Recognition of the Phage PhiH1 Repressor by an Antibody Fv

A lone phenylalanine sat among the many acidic side chains of the site addressed on the phage PhiH1 repressor protein, a surface of helices, strands and loops. All structures and binding effects described here were computed rather than measured.

Target: MSNSSNGPDEPEMHRQVSWMVAADALILEFLYSTRDRRGRPAIQTPRTIHLNTGYSRQHASGRCKVLVEYGLVEQTGEGEYRLTDFGEQVMADEIPLEELDELEPTDDQDVDEE

Starting Fv: VH: QVQLVQSGAEVKKPGSSVKVSCKASGYTFTYFWMHWVRQAPGQGLEWIGYINPKRGTAEYNQKFKDKATITADESTNTAYMELSSLRSEDTAVYYCARLYRALDYWGQGTLVTVSS VL: DIQMTQSPSTLSASVGDRVTITCSASSSSTSLHWYQQKPGKAPKLLIYTVSKLASGVPARFSGSGSGTEFTLTISSLQPDDFATYYCHQSYDGRHTFGQGTKVEVK

Predicted structure:
């Protein structure tokens, strides 16, 4: 049963992290809960994400790329994604949601030393 | 501000063991995995392993699985790495480093010298 | 294990030069990072996730690449940039550093 801070059918995480959308939380939960033989995060595709979250393949693909830019997901090939070690830290509730909210914009060069 | 302060240099004889400490401050110790990396004199960086300090679980580079034991003490915000059965080729600077996307903060390094 | 090869191993350059260092990995992953190390000091994170600058890193540093081939570029070398550079990849829970590239004064 979801905690009281979640909407009826949405995870709590995206409501506490300003750059997240609802799809991100479900994608991360799916990536976290699926494991290979060694207990490491399994590689997934937009198709498997669609089948297991209901979000379109195009939307899943776009959000996976955003999650790569934030360092939570890694791309291992064309259309191939899995959690990074940092992503595992987040999903295991080891990093507080406030730290995620403070993640820097991914494509901006942050290089002005003035 | 995040700081990782390591124990001082060690000189050891072959066959002995050493335990290097890494005390964290300026952040919540259990929120971030702690890695260990070594650098032999004049050589590059070599990954040893990491610990999840909240769960106390460690993962190792296969090369070091029978050499290194990584632990953490949540009550003192300190990670440890013990090296056993020391040999001269274990002479290196040993670093701890925190994982936040990448290895964003590093300790100052601990020189372990193994000589007869 | 992951194999990482940096090229070149040593590079002689002058202030103002454009410097390019490459890293070739045996595995494909966007979990690839770059570090700078000066003698007697711990490594310092420069770039994470292929191309993202770490906080406080000057704009003359940039990273690029995909698949198994990655590049660190210094657009105009400064005196502070003479150092050794390492790439680092995580793949499937394993971590590997390249052998390093020493950038030294010509």
């Amino acid at each position: 049963m979801s905690n009281s801070s979640n909407g009826p059918d949405e995870p709590e995480m995206h409501r506490q992290v300003s750059w997240m959308v609802a799809a991100d939380a479900l994608i991360l939960e799916f990536l976290y809960s699926t494991r290979d033989r060694r207990g490491r995060p399994a590689i997934q595709t937009p198709r498997t994400i669609h089948l297991n979250t209901g979000y379109s393949r195009q939307h899943a693909s776009g959000r996976c790329k955003v999650l790569v830019e934030y360092g939570l997901v890694e791309q291992t090939g064309e259309g191939e994604y899995r959690l990074t070690d940092f992503g595992e830290q987040v999903m295991a509730d080891e990093i507080p949601l406030e730290e995620l909210d403070e993640l820097e914009p991914t494509d901006d060069q942050d290089v002005d030393e003035e | 501000q995040v700081q990782l302060v390591q124990s001082g240099a060690e000189v050891k004889k072959p066959g002995s063991s050493v335990k290097v400490s890494c005390k964290a401050s300026g952040y919540t110790f259990t929120y971030f995995w702690m890695h260990w990396v070594r650098q032999a004199p004049g050589q590059g960086l070599e990954w040893i392993g990491y610990i999840n300090p909240k769960r106390g679980t460690a993962e190792y580079n296969q090369k070091f699985k029978d050499k290194a034991t990584i632990t953490a003490d949540e009550s003192t915000n300190t990670a440890y790495m013990e090296l056993s059965s020391l040999r001269s080729e274990d002479t290196a600077v040993y670093y701890c480093a925190r994982l936040y996307r990448a290895l964003d903060y590093w300790g100052q390094g601990t020189l372990v010298t193994v000589s007869s | 294990d992951i194999q990482m090869t940096q090229s070149p191993s040593t590079l002689s350059a002058s202030v103002g030069d454009r410097v390019t260092i490459t890293c070739s990995a045996s595995s494909s992953s966007t979990s690839l990072h770059w570090y700078q190390q000066k003698p007697g000091k711990a490594p310092k994170l420069l770039i994470y996730t292929v191309s993202k600058l770490a906080s406080g890193v000057p704009a003359r540093f940039s990273g690029s690449g995909s698949g198994t081939e990655f590049t660190l570029t210094i657009s105009s070398l400064q005196p502070d940039d003479f150092a050794t550079y390492y790439c680092h990849q995580s793949y499937d829970g394993r971590h590997t550093f390249g052998q390093g590239t020493k950038v030294e004064v010509k």

H: and L: mark the antibody's heavy and light chains, each numbered sequentially; unprefixed residues belong to the target. Each mutant was made from, and compared with, the incumbent, the best design up to that point.

1. The predicted outcome for L:Ser90→His/L:Tyr91→Phe, against the starting design, was a large loss. In CDR-L3, L:Ser90 had grazed Glu74, while L:Tyr91 lay against Thr76 and Arg82. No reliable pose emerged, so crowding by the histidine could not be distinguished from loss of the tyrosine hydroxyl.

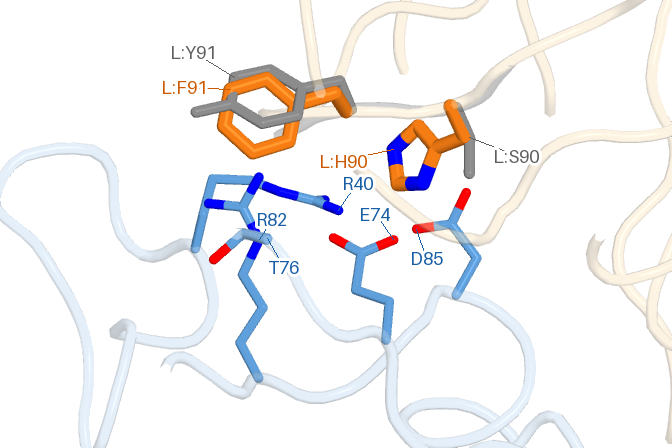
L:Ser90→His/L:Tyr91→Phe overlaid on the earlier pose near Glu74, Thr76 and Arg82, with old side chains gray, new ones orange and target residues blue. The close-ups each come from a single predicted structure, whose polar contacts are dashed; some don't hold up in repeat predictions, and the text doesn't count them.

2. Adding H:Phe32→Tyr/L:Leu53→Asn was expected to tighten binding. In CDR-H1, the phenylalanine had rested on Ile95; the tyrosine hydrogen-bonded to Glu99, a natural partner for its hydroxyl. L:Leu53 had only brushed the target's tail, and the asparagine found no lasting partner. Elsewhere, H:Tyr31 gained a backbone hydrogen bond with Gln89, and H:Arg101 bonded to the backbone of Tyr70. The tyrosine seemed the likelier contributor, though it was not tested alone. This mutant became the incumbent.

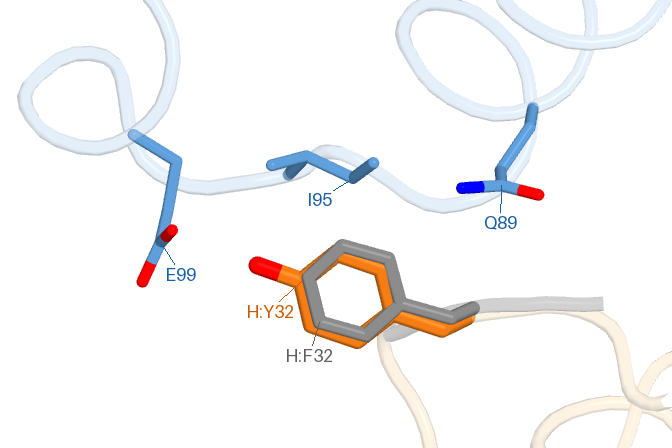
H:Phe32→Tyr with Gln89, Ile95 and Glu99.

3. The changes L:Thr30→His/L:Thr49→Ser brought a steep decline in predicted binding. L:Thr30 of CDR-L1 had fitted against Gln75 and hydrogen-bonded to its backbone, while L:Thr49 of CDR-L2 covered Val68. The mutant could not be placed with confidence. A ring may have disturbed the close backbone pairing, or serine may have offered valine too little nonpolar surface.

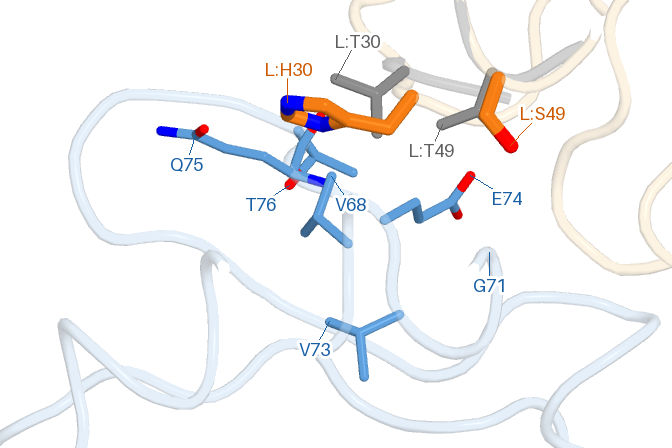
L:Thr30→His/L:Thr49→Ser overlaid on the earlier pose near Val68 and Gln75.

4. In brief, L:Ser29→Lys was predicted to be far worse. The serine had hydrogen-bonded to Glu74. Despite its complementary charge, the lysine lay on Thr76 instead; the pose shifted, and the heavy chain lost hydrogen bonds to Gln89 and Asp93. This single change suggested that a short donor suited the position better than a long cation.

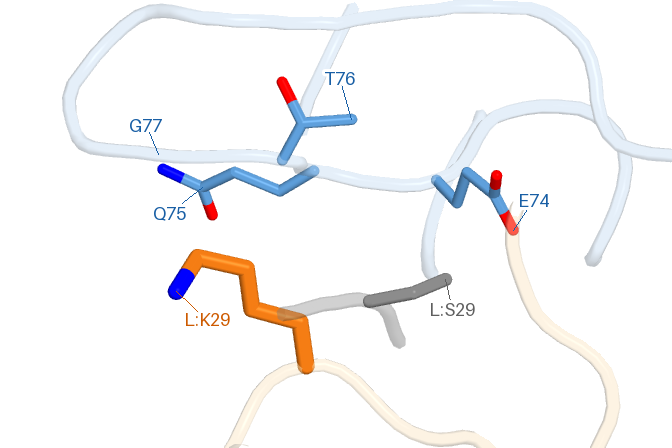
L:Ser29→Lys beside Glu74, Gln75, Thr76 and Gly77.

5. Relative to the incumbent, H:Tyr100→Ala/L:His95→Tyr was a computed gain. In CDR-H3, H:Tyr100 had leaned on Phe86 and bonded to the backbone of Glu99; alanine scarcely reached Phe86. In CDR-L3, the new tyrosine preserved the histidine's hydrogen bond to Asp85. H:Arg101 gained contact with Gly71, but several other heavy-chain contacts lapsed, so the contacts did not readily explain the gain. Both changes were carried forward.

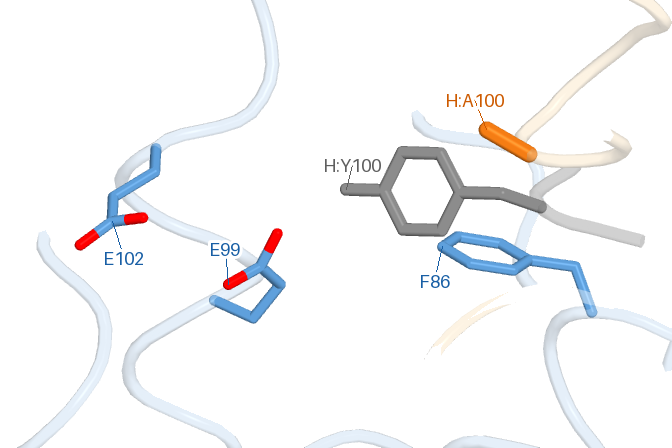
H:Tyr100→Ala with Phe86, Glu99 and Glu102.

6. Introducing H:Asn52→Thr/H:Arg55→Tyr was expected to leave binding about the same. These CDR-H2 residues had held Glu94 by a hydrogen bond and a salt bridge, respectively, and both interactions disappeared. The tyrosine instead lay against Glu94 and bonded to the backbone of Ala92, while H:Trp33 gained hydrogen bonds with Gln89 and Glu94. The exchanges apparently balanced, and the incumbent stayed.

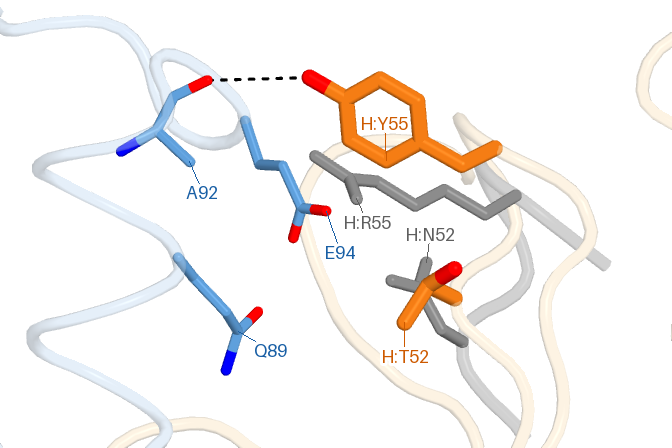
H:Asn52→Thr/H:Arg55→Tyr with Gln89, Ala92 and Glu94.

7. With H:Arg101→Ile/L:Ser31→Arg, the modelled outcome was a severe decline. H:Arg101 had stretched across Tyr70, Gly71 and Phe86, and L:Ser31 had hydrogen-bonded to Glu74. No dependable pose was found. Isoleucine lacks arginine's reach and polar tip, while arginine may have been too long for the serine's place; either could have been responsible.

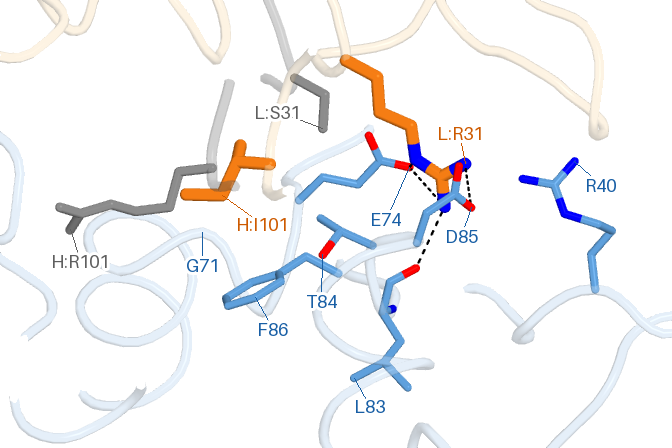
H:Arg101→Ile/L:Ser31→Arg near Gly71, Glu74 and Phe86.

8. The one-word prediction for H:Tyr31→His was better. Histidine kept the tyrosine's contacts with Pro96 and Glu99 and added a hydrogen bond to Glu99. The smaller ring plausibly brought a donor within reach of the carboxylate while still covering the proline. This mutant took over as incumbent.

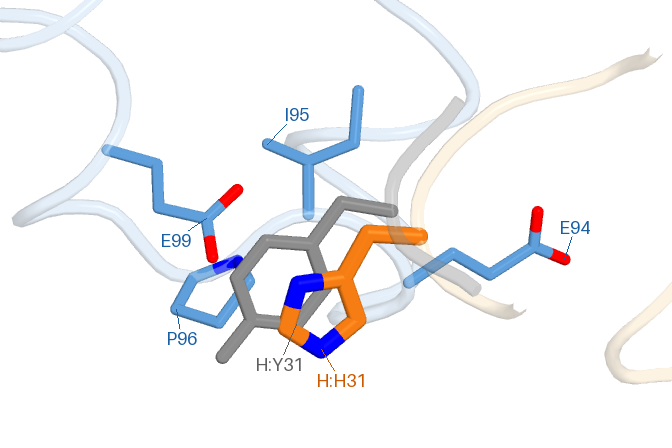
H:Tyr31→His with Glu94, Ile95, Pro96 and Glu99.

9. The computed result of L:Ser28→Arg/L:Asp92→Leu was a heavy loss. Arginine traded the serine's bond to the Thr76 backbone for contact with Gly77. L:Asp92 had formed salt bridges with Arg38 and Arg82, whereas leucine merely skimmed Arg40. Removing an acid from this basic corner seemed costly, although the added arginine may have shared the blame.

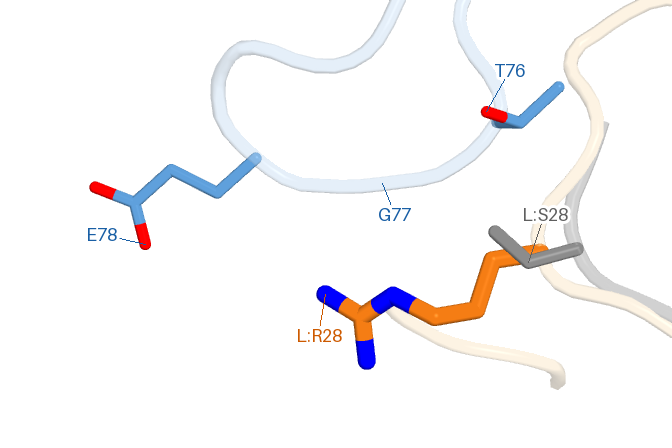
L:Ser28→Arg with Thr76, Gly77 and Glu78.

10. Adding L:Ser28→Ala was predicted to make little difference to binding. The hydrogen bond to the Thr76 backbone vanished, leaving only faint contact with Gln75 and Thr76. That bond therefore appeared dispensable, and its loss was an unlikely explanation for the preceding result. The incumbent kept its serine.

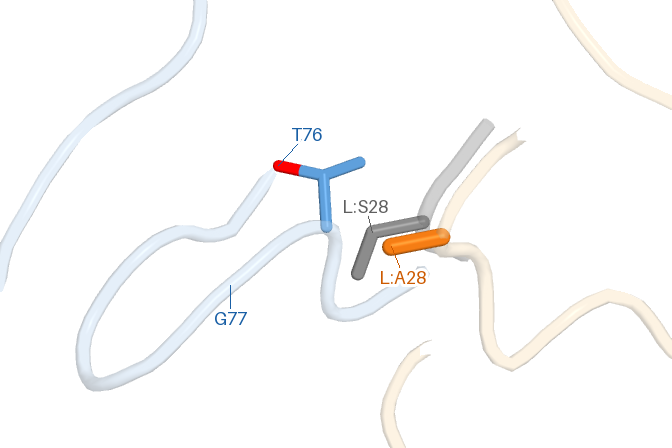
L:Ser28→Ala with Thr76 and Gly77.

11. The changes H:His31→Asn/L:Ser29→His produced a large decline in predicted binding. Asparagine still touched Pro96 but lost Glu99. The light-chain histidine retained the hydrogen bond to Glu74 and pressed against Glu74 and Thr76, while neighbouring L:Thr30 lost contact with Val68. As with lysine, bulk at L:29 may have unsettled the loop, but the heavy-chain change could also have mattered.

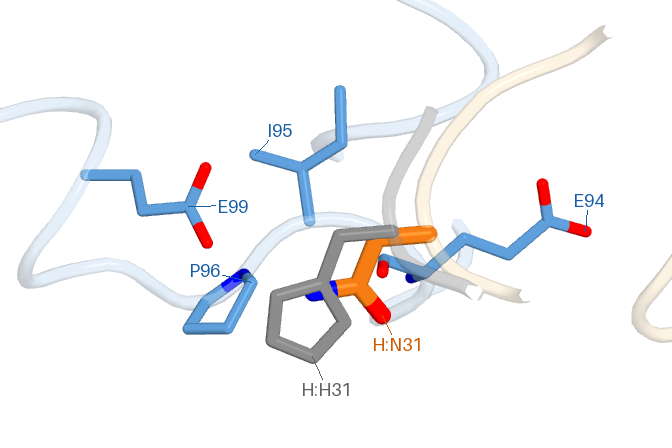
H:His31→Asn with Glu94, Ile95, Pro96 and Glu99.

12. In a word, H:His31→Tyr/L:Lys52→Gly was predicted to be better. The restored tyrosine met Pro96 but not Glu99. In CDR-L2, lysine had hardly touched Glu69, and glycine hardly touched Thr106. Nearby, however, framework residue L:Tyr48 settled against Thr106, and both it and H:Arg101 hydrogen-bonded to the Glu104 backbone. Since this mutant differed from mutant 5 only by the glycine, the gain pointed to that change, which perhaps made room for the target's Glu104–Thr106 loop. It became the incumbent.

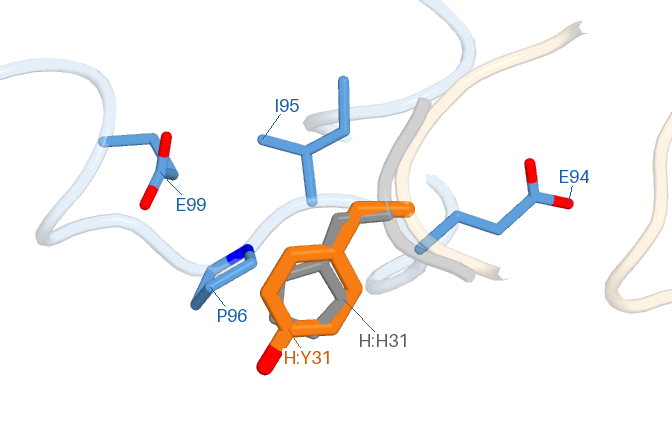
H:His31→Tyr with Glu94, Ile95, Pro96 and Glu99.

13. Against the incumbent, H:Ala100→Gly was a predicted draw. Both residues made only glancing contact with Phe86, so the methyl group seemed to contribute little. Alanine was retained.

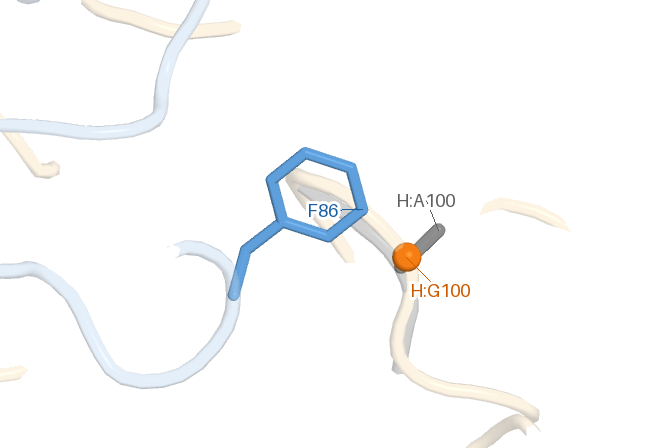
H:Ala100→Gly beside Phe86.

14. Introducing L:Ser28→Asp/L:Ser29→Asp was expected to weaken binding greatly. The serines had hydrogen-bonded to the Thr76 backbone and to Glu74, respectively; the mutant yielded no trustworthy pose. Two carboxylates beside an acidic strand were probably repelled, though their separate effects remained unknown.

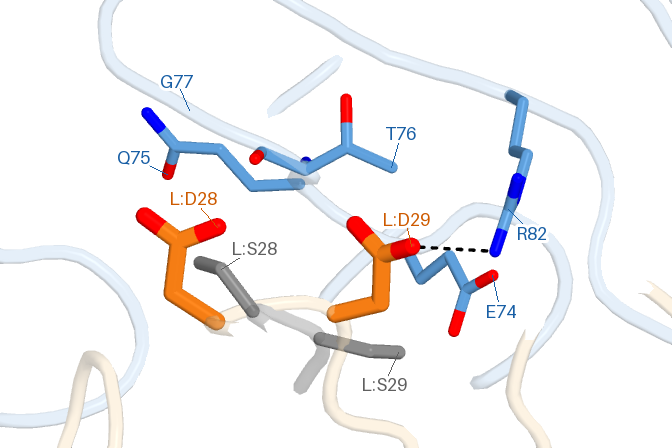
L:Ser28→Asp/L:Ser29→Asp with Glu74, Thr76 and Arg82.

15. With H:Trp33→Asn/H:Arg55→Lys, the computed outcome was a sharp decline. The tryptophan had spanned Asp85 and Gln89, whereas the arginine by then only brushed Ala92 and Glu94. The mutant's placement was uncertain. Losing the broad indole against the helix seemed a likelier cause than exchanging one cation for another, but neither change was isolated.

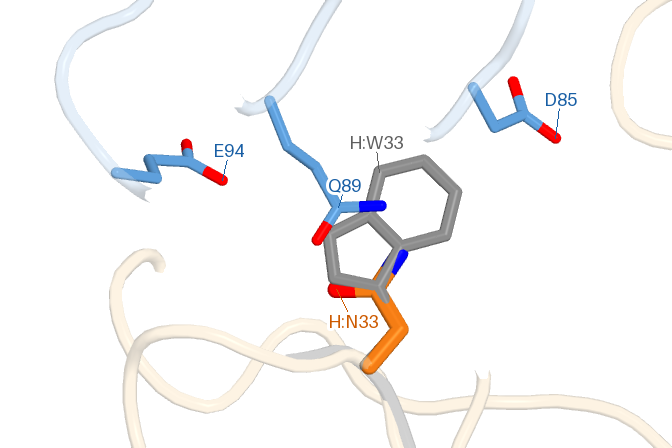
H:Trp33→Asn/H:Arg55→Lys overlaid on the earlier pose near Asp85, Gln89 and Glu94.

Mutant 12 was the best overall, with a confidently modelled interface and predicted binding far better than the starting design's. It carried H:Phe32→Tyr/H:Tyr100→Ala/L:Lys52→Gly/L:Leu53→Asn/L:His95→Tyr.

Final Fv: VH: QVQLVQSGAEVKKPGSSVKVSCKASGYTFTYYWMHWVRQAPGQGLEWIGYINPKRGTAEYNQKFKDKATITADESTNTAYMELSSLRSEDTAVYYCARLARALDYWGQGTLVTVSS VL: DIQMTQSPSTLSASVGDRVTITCSASSSSTSLHWYQQKPGKAPKLLIYTVSGNASGVPARFSGSGSGTEFTLTISSLQPDDFATYYCHQSYDGRYTFGQGTKVEVK

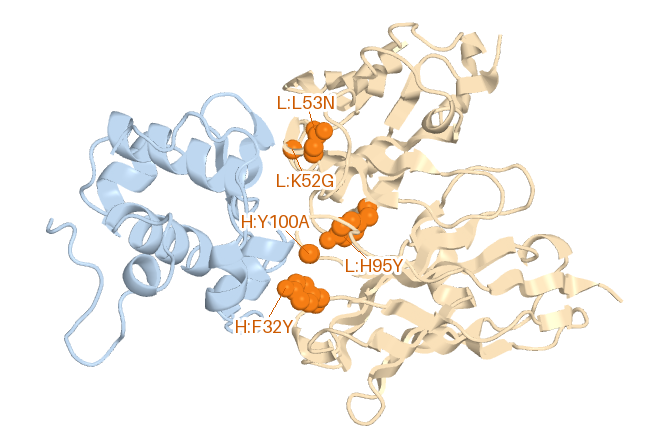
The final complex, with the target pale blue, the antibody pale orange and side chains that differ from the start as orange spheres.

Although paired changes left many individual contributions uncertain, the predictions favored small hydroxyl-bearing residues at L:29 to L:31 along the Glu74–Gln75 strand, an acid at L:92 facing Arg82, and a donor at L:95 for Asp85. In the heavy chain they favored tryptophan at H:33 over Asp85 and Gln89, arginine at H:101 across Phe86 and nearby backbone, a ring at H:31 on Pro96, and tyrosine at H:32 reaching Glu99. Glycine suited L:52, small residues sufficed at H:100, and Glu94 accepted different partners. The predictions weighed against bulk or added charge in CDR-L1, even a positive charge near Glu74, and against mutants that gave up H:Trp33, H:Arg101 or L:Asp92.